Side-chain edits to a nanobody against a bacterial nucleotidyltransferase domain protein

The target was a bacterial polymerase beta nucleotidyltransferase domain-containing protein.

Target sequence: MKCTIMDDCWESMVNTMSGQLEILQKKFHPIFKRYKVQKAIVFGSFARDEPSVHSDLDLILIQNTDKRFFDRYEGIQIDLVKAAGKYPIDLLIYTPQELEAISHRHFIARALGEGKVIYESE

Starting nanobody, numbered sequentially along the chain: EVQLVESGGGLVQPGRSLTLSCAASGFTSDDALMGWYRQAPGKQRELVALIIGEITEYADSVKGRFTISRDNAKNSIYLQMNSLRPEDTALYYCAKNKSRFGFTGPEEDYYWGQGTQVTVSS

Computed backbone of the complex, before any changes:
């Protein structure tokens, strides 16, 4: 959605889109580092610059881990929820191998196509 | 409105099989995190199996005996339960995480069906 040249619209857009994502990204960075996340991708409304005040923050994390899918969320989920404040988080954690294997599925393909990388380890 | 309707429970002898079904409405199940949980009398509700995309995971107590599957055409998930034991006796619930794609925290963050009773009686 294009925002017209109006101070209120521009400030609202920055306040709810780029600015909020940038703030979240800074809050998440030490968490991603602590849990050895390889890559974090935001998708959905935040990635499309279409969020509302009630939008979920949609995240895919890529992490090398031997943990079962269900066990990967311990610790990091709580830390991310606290850092996200008022935004609910929709969180998926995949290994690189798993992500490659499912990359053809509709929602994964769309997420990768529209997603914004907000963290990548060296 | 998200609705989950379980069926297929019953009274069976040890060693026999049952198939549970969960018909979903109000969302498309093919990319949703869904699962089966069970609650025995006097015990806490526990995860039995989950499915998201092509990924499946099982509780250790049922691994090798139970199989979760999905039929996208019927918007349904199933639990094939083989080699049933008395300790499998429980009320079995179909569940969907309230997050669109991922996994979040406590049980209050799930939609639940009404449950279907499985009784394995020696």
């Amino acid at each position: 959605m294009k925002c017209t040249i109006m101070d209120d619209c521009w400030e609202s857009m920055v306040n709810t889109m780029s600015g909020q994502l940038e703030i979240l990204q800074k809050k998440f960075h030490p968490i991603f580092k602590r849990y050895k996340v390889q890559k974090a991708i935001v998708f959905g409304s935040f990635a499309r610059d279409e969020p509302s005040v009630h939008s979920d923050l949609d995240l895919i994390l890529i992490q090398n881990t031997d943990k079962r899918f269900f066990d990967r969320y311990e610790g990091i989920q709580i830390d991310l929820v606290k850092a996200a404040g008022k935004y609910p988080i929709d969180l998926l954690i995949y290994t690189p191998q798993e992500l490659e294997a499912i990359s053809h599925r509709h929602f994964i393909a769309r997420a990768l196509g529209e997603g914004k990388v907000i963290y990548e380890s060296e | 409105e998200v609705q989950l309707v379980e069926s297929g429970g019953g009274l069976v002898q040890p060693g026999r099989s049952l198939t549970l079904s969960c018909a979903a409405s109000g969302f498309t199940s093919d990319d949703a995190l869904m699962g089966w949980y069970r609650q025995a009398p006097g015990k806490q509700r526990e995860l039995v199996a989950l499915i998201i995309g092509e990924i499946t995971e099982y509780a250790d107590s049922v691994k090798g005996r139970f199989t979760i599957s999905r039929d996208n055409a019927k918007n349904s998930i199933y639990l094939q339960m083989n080699s049933l034991r008395p300790e499998d006796t429980a009320l079995y619930y179909c569940a969907k995480n309230k997050s669109r794609f991922g996994f979040t925290g406590p049980e209050e963050d799930y939609y639940w069906g009404q449950g279907t009773q499985v009784t394995v009686s020696s």

All structures and binding effects described here were predicted by computation, and none was measured in a laboratory.

The Asp31Arg variant's predicted grip on the target was about as tight as before. In the binder's CDR1, Asp31 had formed a salt bridge with target Arg105 and rested against target Phe107. Arginine kept only the Phe107 contact, while binder Arg100 gained salt bridges to target Asp56 and Asp90. The gains may have offset the loss, and the starting design remained the parent sequence.

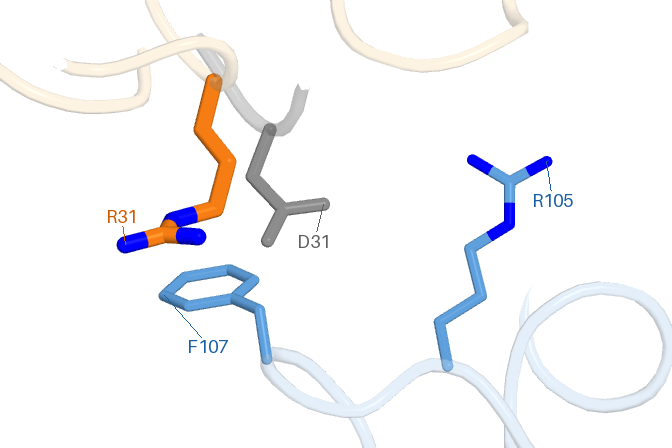
Asp31Arg beside target Arg105 and Phe107, with the old side chain gray, the new one orange and target residues blue. Each close-up shows one of several predicted models, with close polar atoms joined by dashes; the text counts only contacts that most of the models share.

Against the parent sequence, the variant combining Asp31Phe and Thr104Ser won on predicted affinity by a wide margin. Phe31 gave up the salt bridge and settled among target Ile102, Arg105, Phe107 and Ile108, a largely hydrophobic patch that plausibly suited a ring. In CDR3, Thr104 had only grazed target Gln77 and Ile89, whereas Ser104 made a backbone hydrogen bond to Gln77. Binder Leu33 and Ile52 also took over from Leu47 against target Phe70. Neither edit could be credited alone, and both were carried forward.

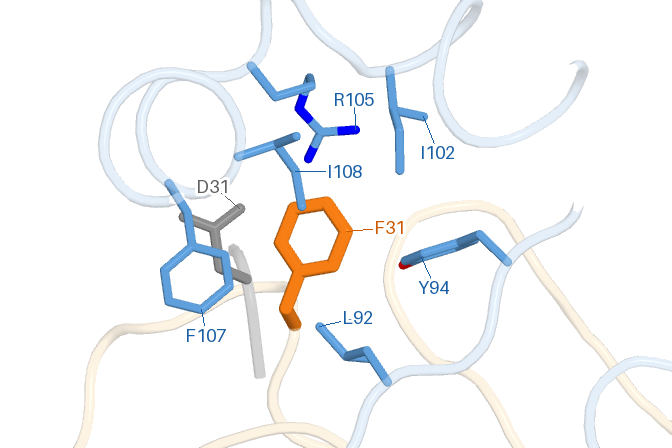
Asp31Phe among target Ile102, Arg105, Phe107 and Ile108.

Glu57Trp, within the binder's CDR2, was predicted to disfavor binding strongly. Glu57 had lain against target Arg68 and Phe70 and formed a salt bridge with the arginine, despite the like charge of target Asp71 nearby. The variant could not be placed reliably on the target, so lost charge pairing and added bulk were only possible explanations. The edit was dropped.

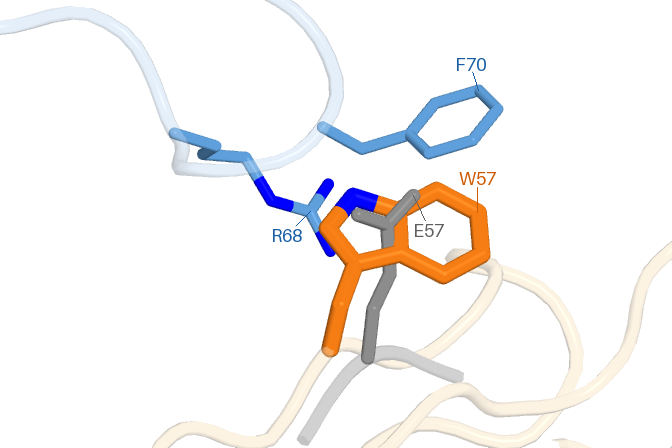
Glu57Trp beside target Arg68 and Phe70.

In the presence of Gly102Ala, modelled binding appeared greatly diminished. This CDR3 glycine had only brushed target Leu91 and Leu92, and the alanine variant had no dependable bound structure. The loop may have needed a backbone conformation favored by glycine, or lacked room for even a methyl group. Gly102 stayed.

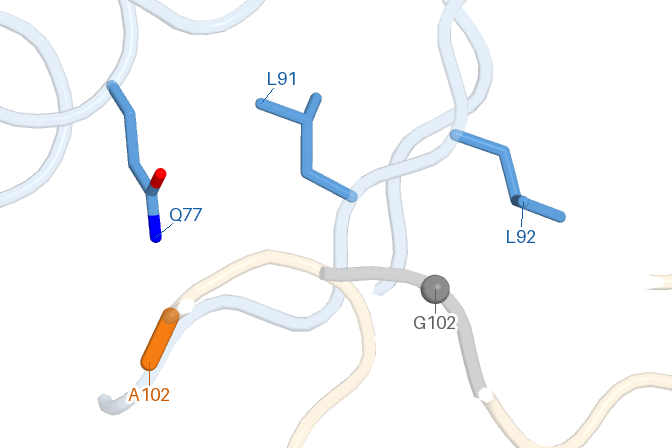
Gly102Ala laid onto the parent's pose, near target Gln77, Leu91 and Leu92.

Glu57Ile marked a large regression from the parent sequence in predicted binding. Its position on the target was too uncertain to show new contacts. Isoleucine is much smaller than tryptophan, so bulk alone seemed a less likely explanation than what the two edits shared, the removal of the acid that paired with target Arg68. Glu57 was retained.

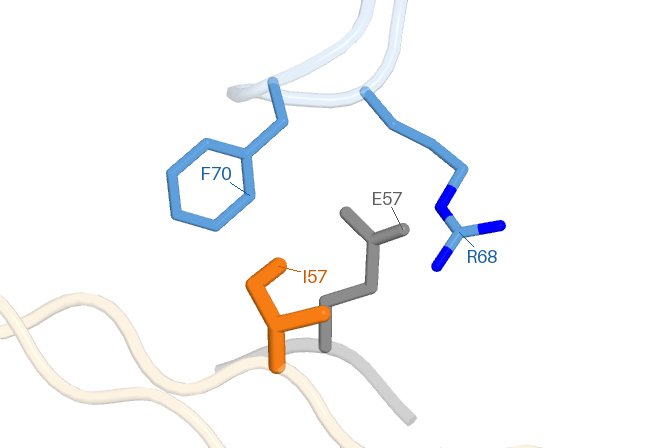
Glu57Ile beside target Arg68 and Phe70.

The Phe103Gln variant's computed hold on the target was looser than before. In CDR3, Phe103 had leaned on target Tyr73 and shared a backbone-to-backbone hydrogen bond with target Leu91. Glutamine still reached Tyr73, but the bond disappeared. New contacts elsewhere, including a salt bridge from binder Asp60 to target Arg68, did not make up the difference. A flexible polar side chain was probably a poor substitute for a ring beside Tyr73, and the edit was set aside.

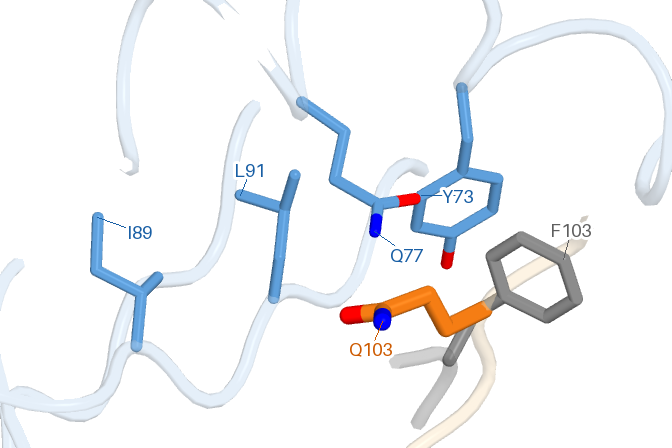
Phe103Gln with target Tyr73, Gln77, Ile89 and Leu91.

Compared with the parent sequence, the variant carrying Phe31Leu and Asp109Ser lost on predicted affinity. Leu31 still touched target Phe107 and Ile108 but no longer reached Ile102 or Arg105. Binder position 109, in CDR3, made no lasting contact with either side chain. Reduced coverage of the hydrophobic patch was the more visible explanation, although an indirect effect of Asp109Ser could not be excluded. Neither edit was kept.

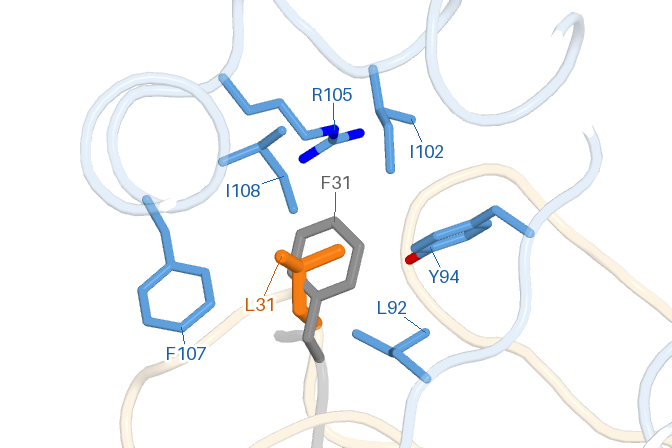
Phe31Leu among target Ile102, Arg105, Phe107 and Ile108.

Phe31Trp, at the same CDR1 site, disfavored binding in the prediction. Tryptophan met target Ile102, Arg105, Phe107 and Ile108 just as phenylalanine had, and binder Glu57 gained a hydrogen bond to the backbone of target Phe69, so the contacts did not explain the decline. The larger ring may have fitted the patch less comfortably. Phe31 stayed.

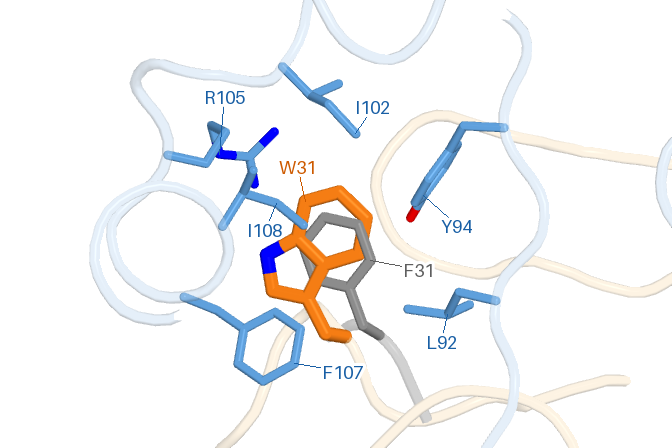
Phe31Trp among target Ile102, Arg105, Phe107 and Ile108.

With Ser99Arg present, predicted binding appeared enhanced. Ser99 in CDR3 had scarcely reached target Asp90, whereas arginine formed salt bridges with both Asp56 and Asp90. Binder Arg100 added a backbone hydrogen bond to target Asp90, although binder Phe103 lost its bond with target Leu91. A long, positively charged side chain seemed well matched to this acidic part of the target, and the variant became the parent sequence.

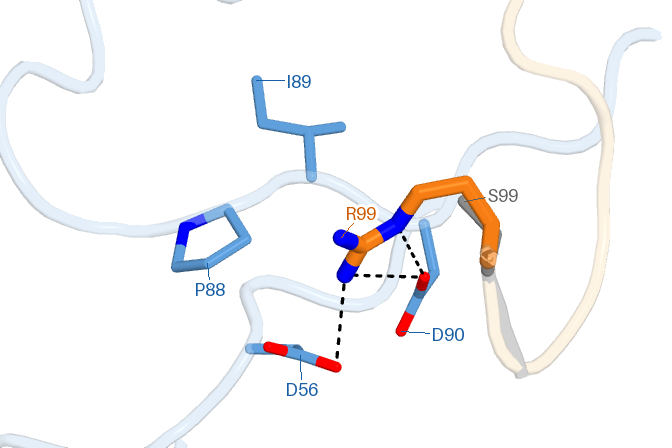
Ser99Arg with target Asp56, Pro88, Ile89 and Asp90.

Phe103Tyr was an improvement on the parent sequence in computed binding. Both rings lay against target Phe70 and Tyr73, but with tyrosine a backbone hydrogen bond to target Gln77 gave way to renewed backbone pairing with target Leu91. The added hydroxyl had no identified partner, so the benefit may have come from how the ring seated the loop against the target's strand. The edit was carried forward.

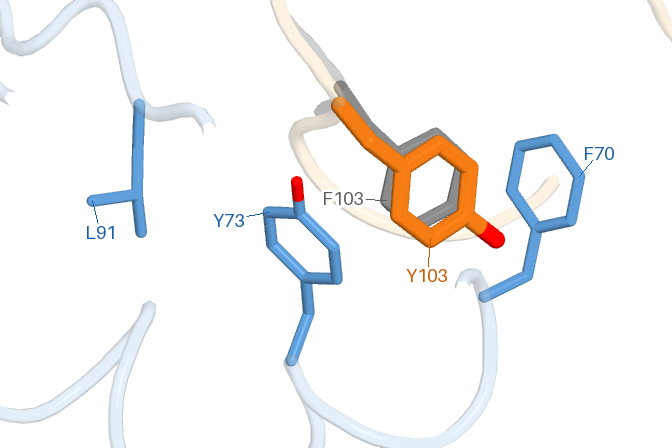
Phe103Tyr with target Phe70, Tyr73 and Leu91.

The variant with Phe101Pro and Tyr103Arg had a far looser predicted grip than before. Binder Phe101 had contacted target Phe43, Asp58, Asp90, Leu91, Leu92 and Phe107, while Tyr103 had covered target Phe70 and Tyr73. No trustworthy complex emerged without these two CDR3 rings. Losing so much packing was a likely cause, but the effects of the edits could not be separated, and both were discarded.

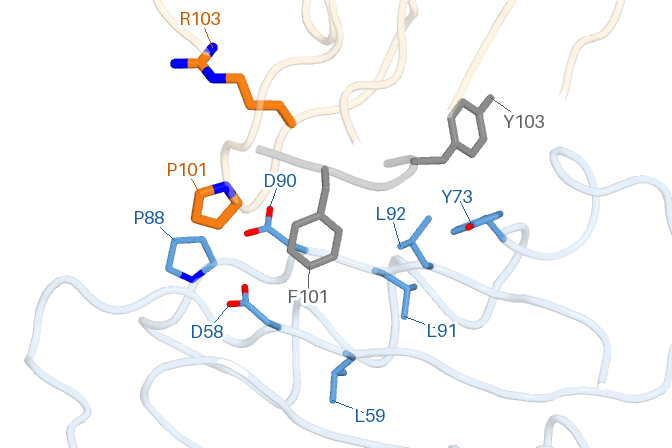
Phe101Pro and Tyr103Arg laid onto the parent's pose, near target Asp58, Tyr73, Asp90, Leu91 and Leu92.

Against the parent sequence, the Glu54Asp and Phe101Pro variant lost heavily on expected affinity. Glu54 in CDR2 had formed a salt bridge with target Arg105, which a shorter acid might struggle to maintain. Proline again removed the ring at binder position 101 and would also restrict the backbone. The bound arrangement was unresolved, and although the recurrence cast suspicion on proline, it had not been tested alone. The parent sequence stood.

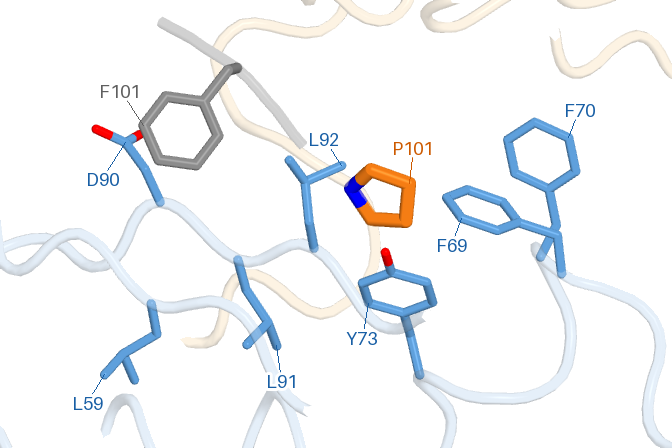
Phe101Pro laid onto the parent's pose, near target Phe70, Tyr73, Asp90, Leu91 and Leu92.

Phe101Arg, made alone in CDR3, strongly disfavored modelled binding. Arginine kept contact with target Phe43 and Phe107 and formed a salt bridge with Asp58, but lost the ring's contacts with Asp90, Leu91 and Leu92. Binder Phe31 also parted from target Leu92. Packing along this strand apparently mattered more than a new charge pair, even with acidic residues close by. Phe101 was retained.

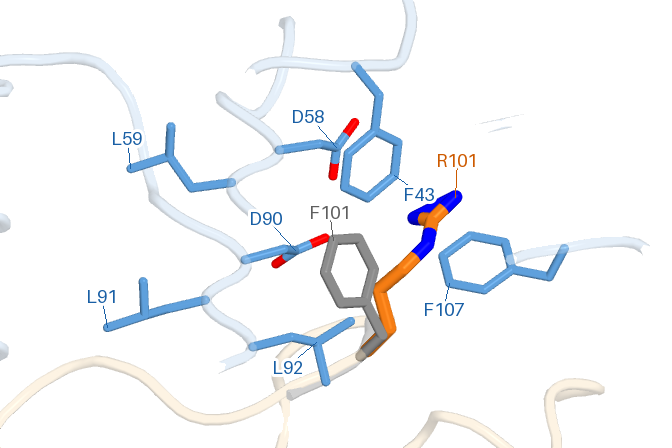
Phe101Arg with target Phe43, Asp58, Asp90, Leu91, Leu92 and Phe107.

In the presence of Thr28Ile, computed binding appeared essentially unaffected. Neither threonine nor isoleucine at this CDR1 position made a persistent contact with the target, so the extra hydrophobic surface presumably had nothing to bury against. The edit was not adopted.

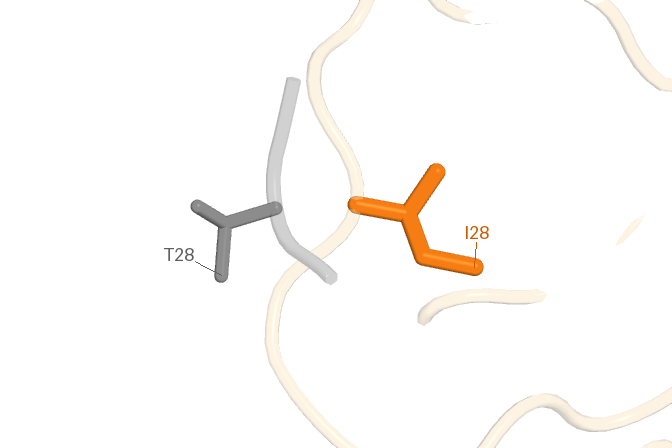
Thr28Ile, with no target residue close enough to be drawn.

Ser104Arg was a step back from the parent sequence in predicted binding. Arginine, like serine, only skimmed target Gln77. Next to it, binder Tyr103 exchanged its backbone bond with target Leu91 for one with Gln77, and binder Phe31 lost touch with target Leu92. The long side chain may have shifted the loop without finding a partner of its own. Ser104 stayed.

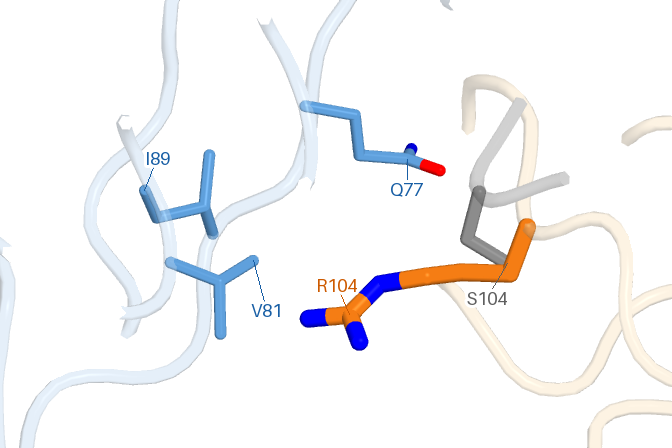
Ser104Arg with target Gln77, Val81 and Ile89.

The variant pairing Phe31Leu with Tyr103Phe was predicted to hold the target much more loosely. Leu31 kept target Phe107 and Ile108 but gave up Leu92, Ile102 and Arg105, and binder Ile52 came away from target Phe70. Phe103 preserved the tyrosine's packing and its bond to target Leu91, and added a backbone bond to target Gln77. The contacts pointed toward position 31, but phenylalanine had already ranked below tyrosine at 103, so both edits may have contributed. Neither was kept.

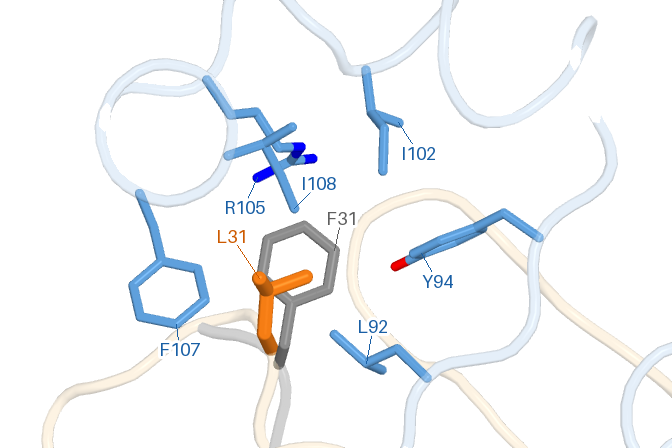
Phe31Leu among target Leu92, Ile102, Arg105, Phe107 and Ile108.

Set against the parent sequence, the Ser29Val variant lost by a wide margin on predicted affinity. Ser29 in CDR1 had made only glancing contact with target Phe107, and valine made none that lasted. Binder Phe31 lost target Leu92, while binder Glu54 and Tyr103 gained contacts with target Ile102 and Gln77, respectively. These small shifts did not account for so large a decline, though a change in CDR1 shape was possible. The edit was dropped.

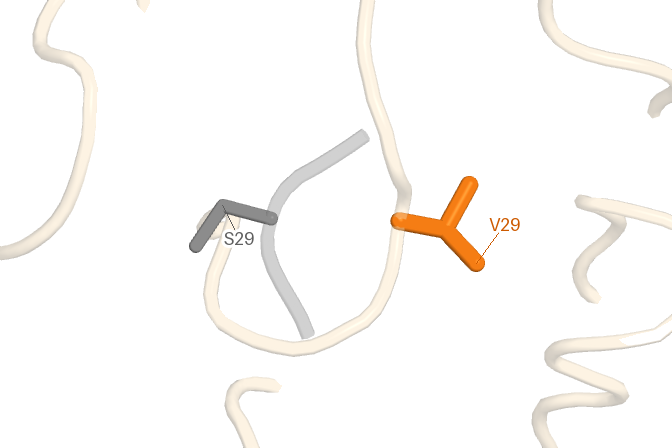
Ser29Val with the parent laid onto the variant's pose and no target residue close enough to be drawn.

Leu50Trp and Glu57Phe, together in CDR2, strongly disfavored predicted binding. Both positions touched target Phe70 before and after, so the rings gained no new partner, and the salt bridge to target Arg68 vanished. A new backbone hydrogen bond from binder Ser104 to target Gln77 did not compensate. The result agreed with the other replacements of Glu57, although crowding by Trp50 could also have contributed. Both edits were left out.

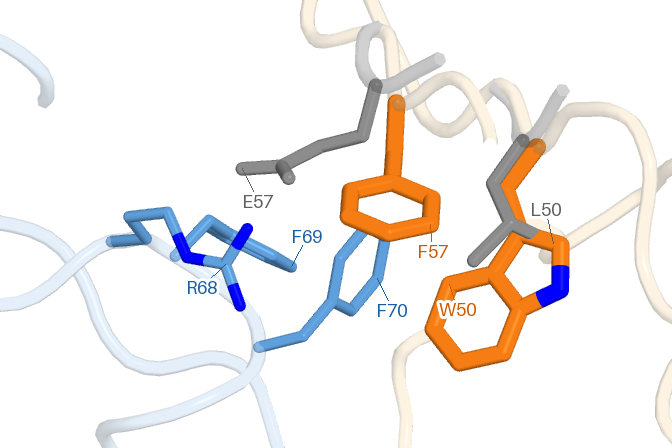
Leu50Trp and Glu57Phe with target Arg68, Phe69 and Phe70.

The best design overall carried Asp31Phe, Ser99Arg, Phe103Tyr and Thr104Ser. Its predicted binding was far better than that of the starting nanobody, and its interface was modelled with moderate confidence.

Final sequence: EVQLVESGGGLVQPGRSLTLSCAASGFTSDFALMGWYRQAPGKQRELVALIIGEITEYADSVKGRFTISRDNAKNSIYLQMNSLRPEDTALYYCAKNKRRFGYSGPEEDYYWGQGTQVTVSS

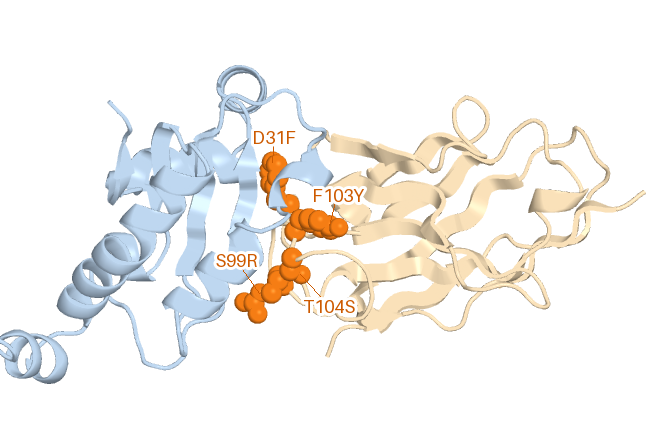
The whole final complex, with the target pale blue, the binder pale orange and the side chains that differ from the start as orange spheres.

The predictions favored a binder built around three aromatic side chains. Phe31 covered the target patch of Leu92, Ile102, Arg105, Phe107 and Ile108. Phe101 lay against target Phe43, Phe107 and the strand from Asp90 to Leu92, and Tyr103 met target Phe70 and Tyr73 while pairing its backbone with Leu91. Binder Leu33, Leu50, Ile52 and Ile55 supplied aliphatic packing around target Phe70.

Around those rings, the predictions favored complementary charge. Binder Glu57 paired with target Arg68, and binder Asp30 and Glu54 with target Arg105. Arginine was preferred to serine at binder position 99, though its role may have been partly indirect: in the final model it bonded to the backbone of target Ile89, while binder Arg100 made the salt bridges to target Asp56, Asp58 and Asp90.

The predictions argued against hydrophobic replacements for binder Glu57, against removing the rings at 101 and 103, and against tryptophan or, less certainly, leucine at 31. They also favored keeping binder Ser29, Gly102 and Ser104 small, since the larger residue tried at each weakened modelled binding even though the original had hardly touched the target.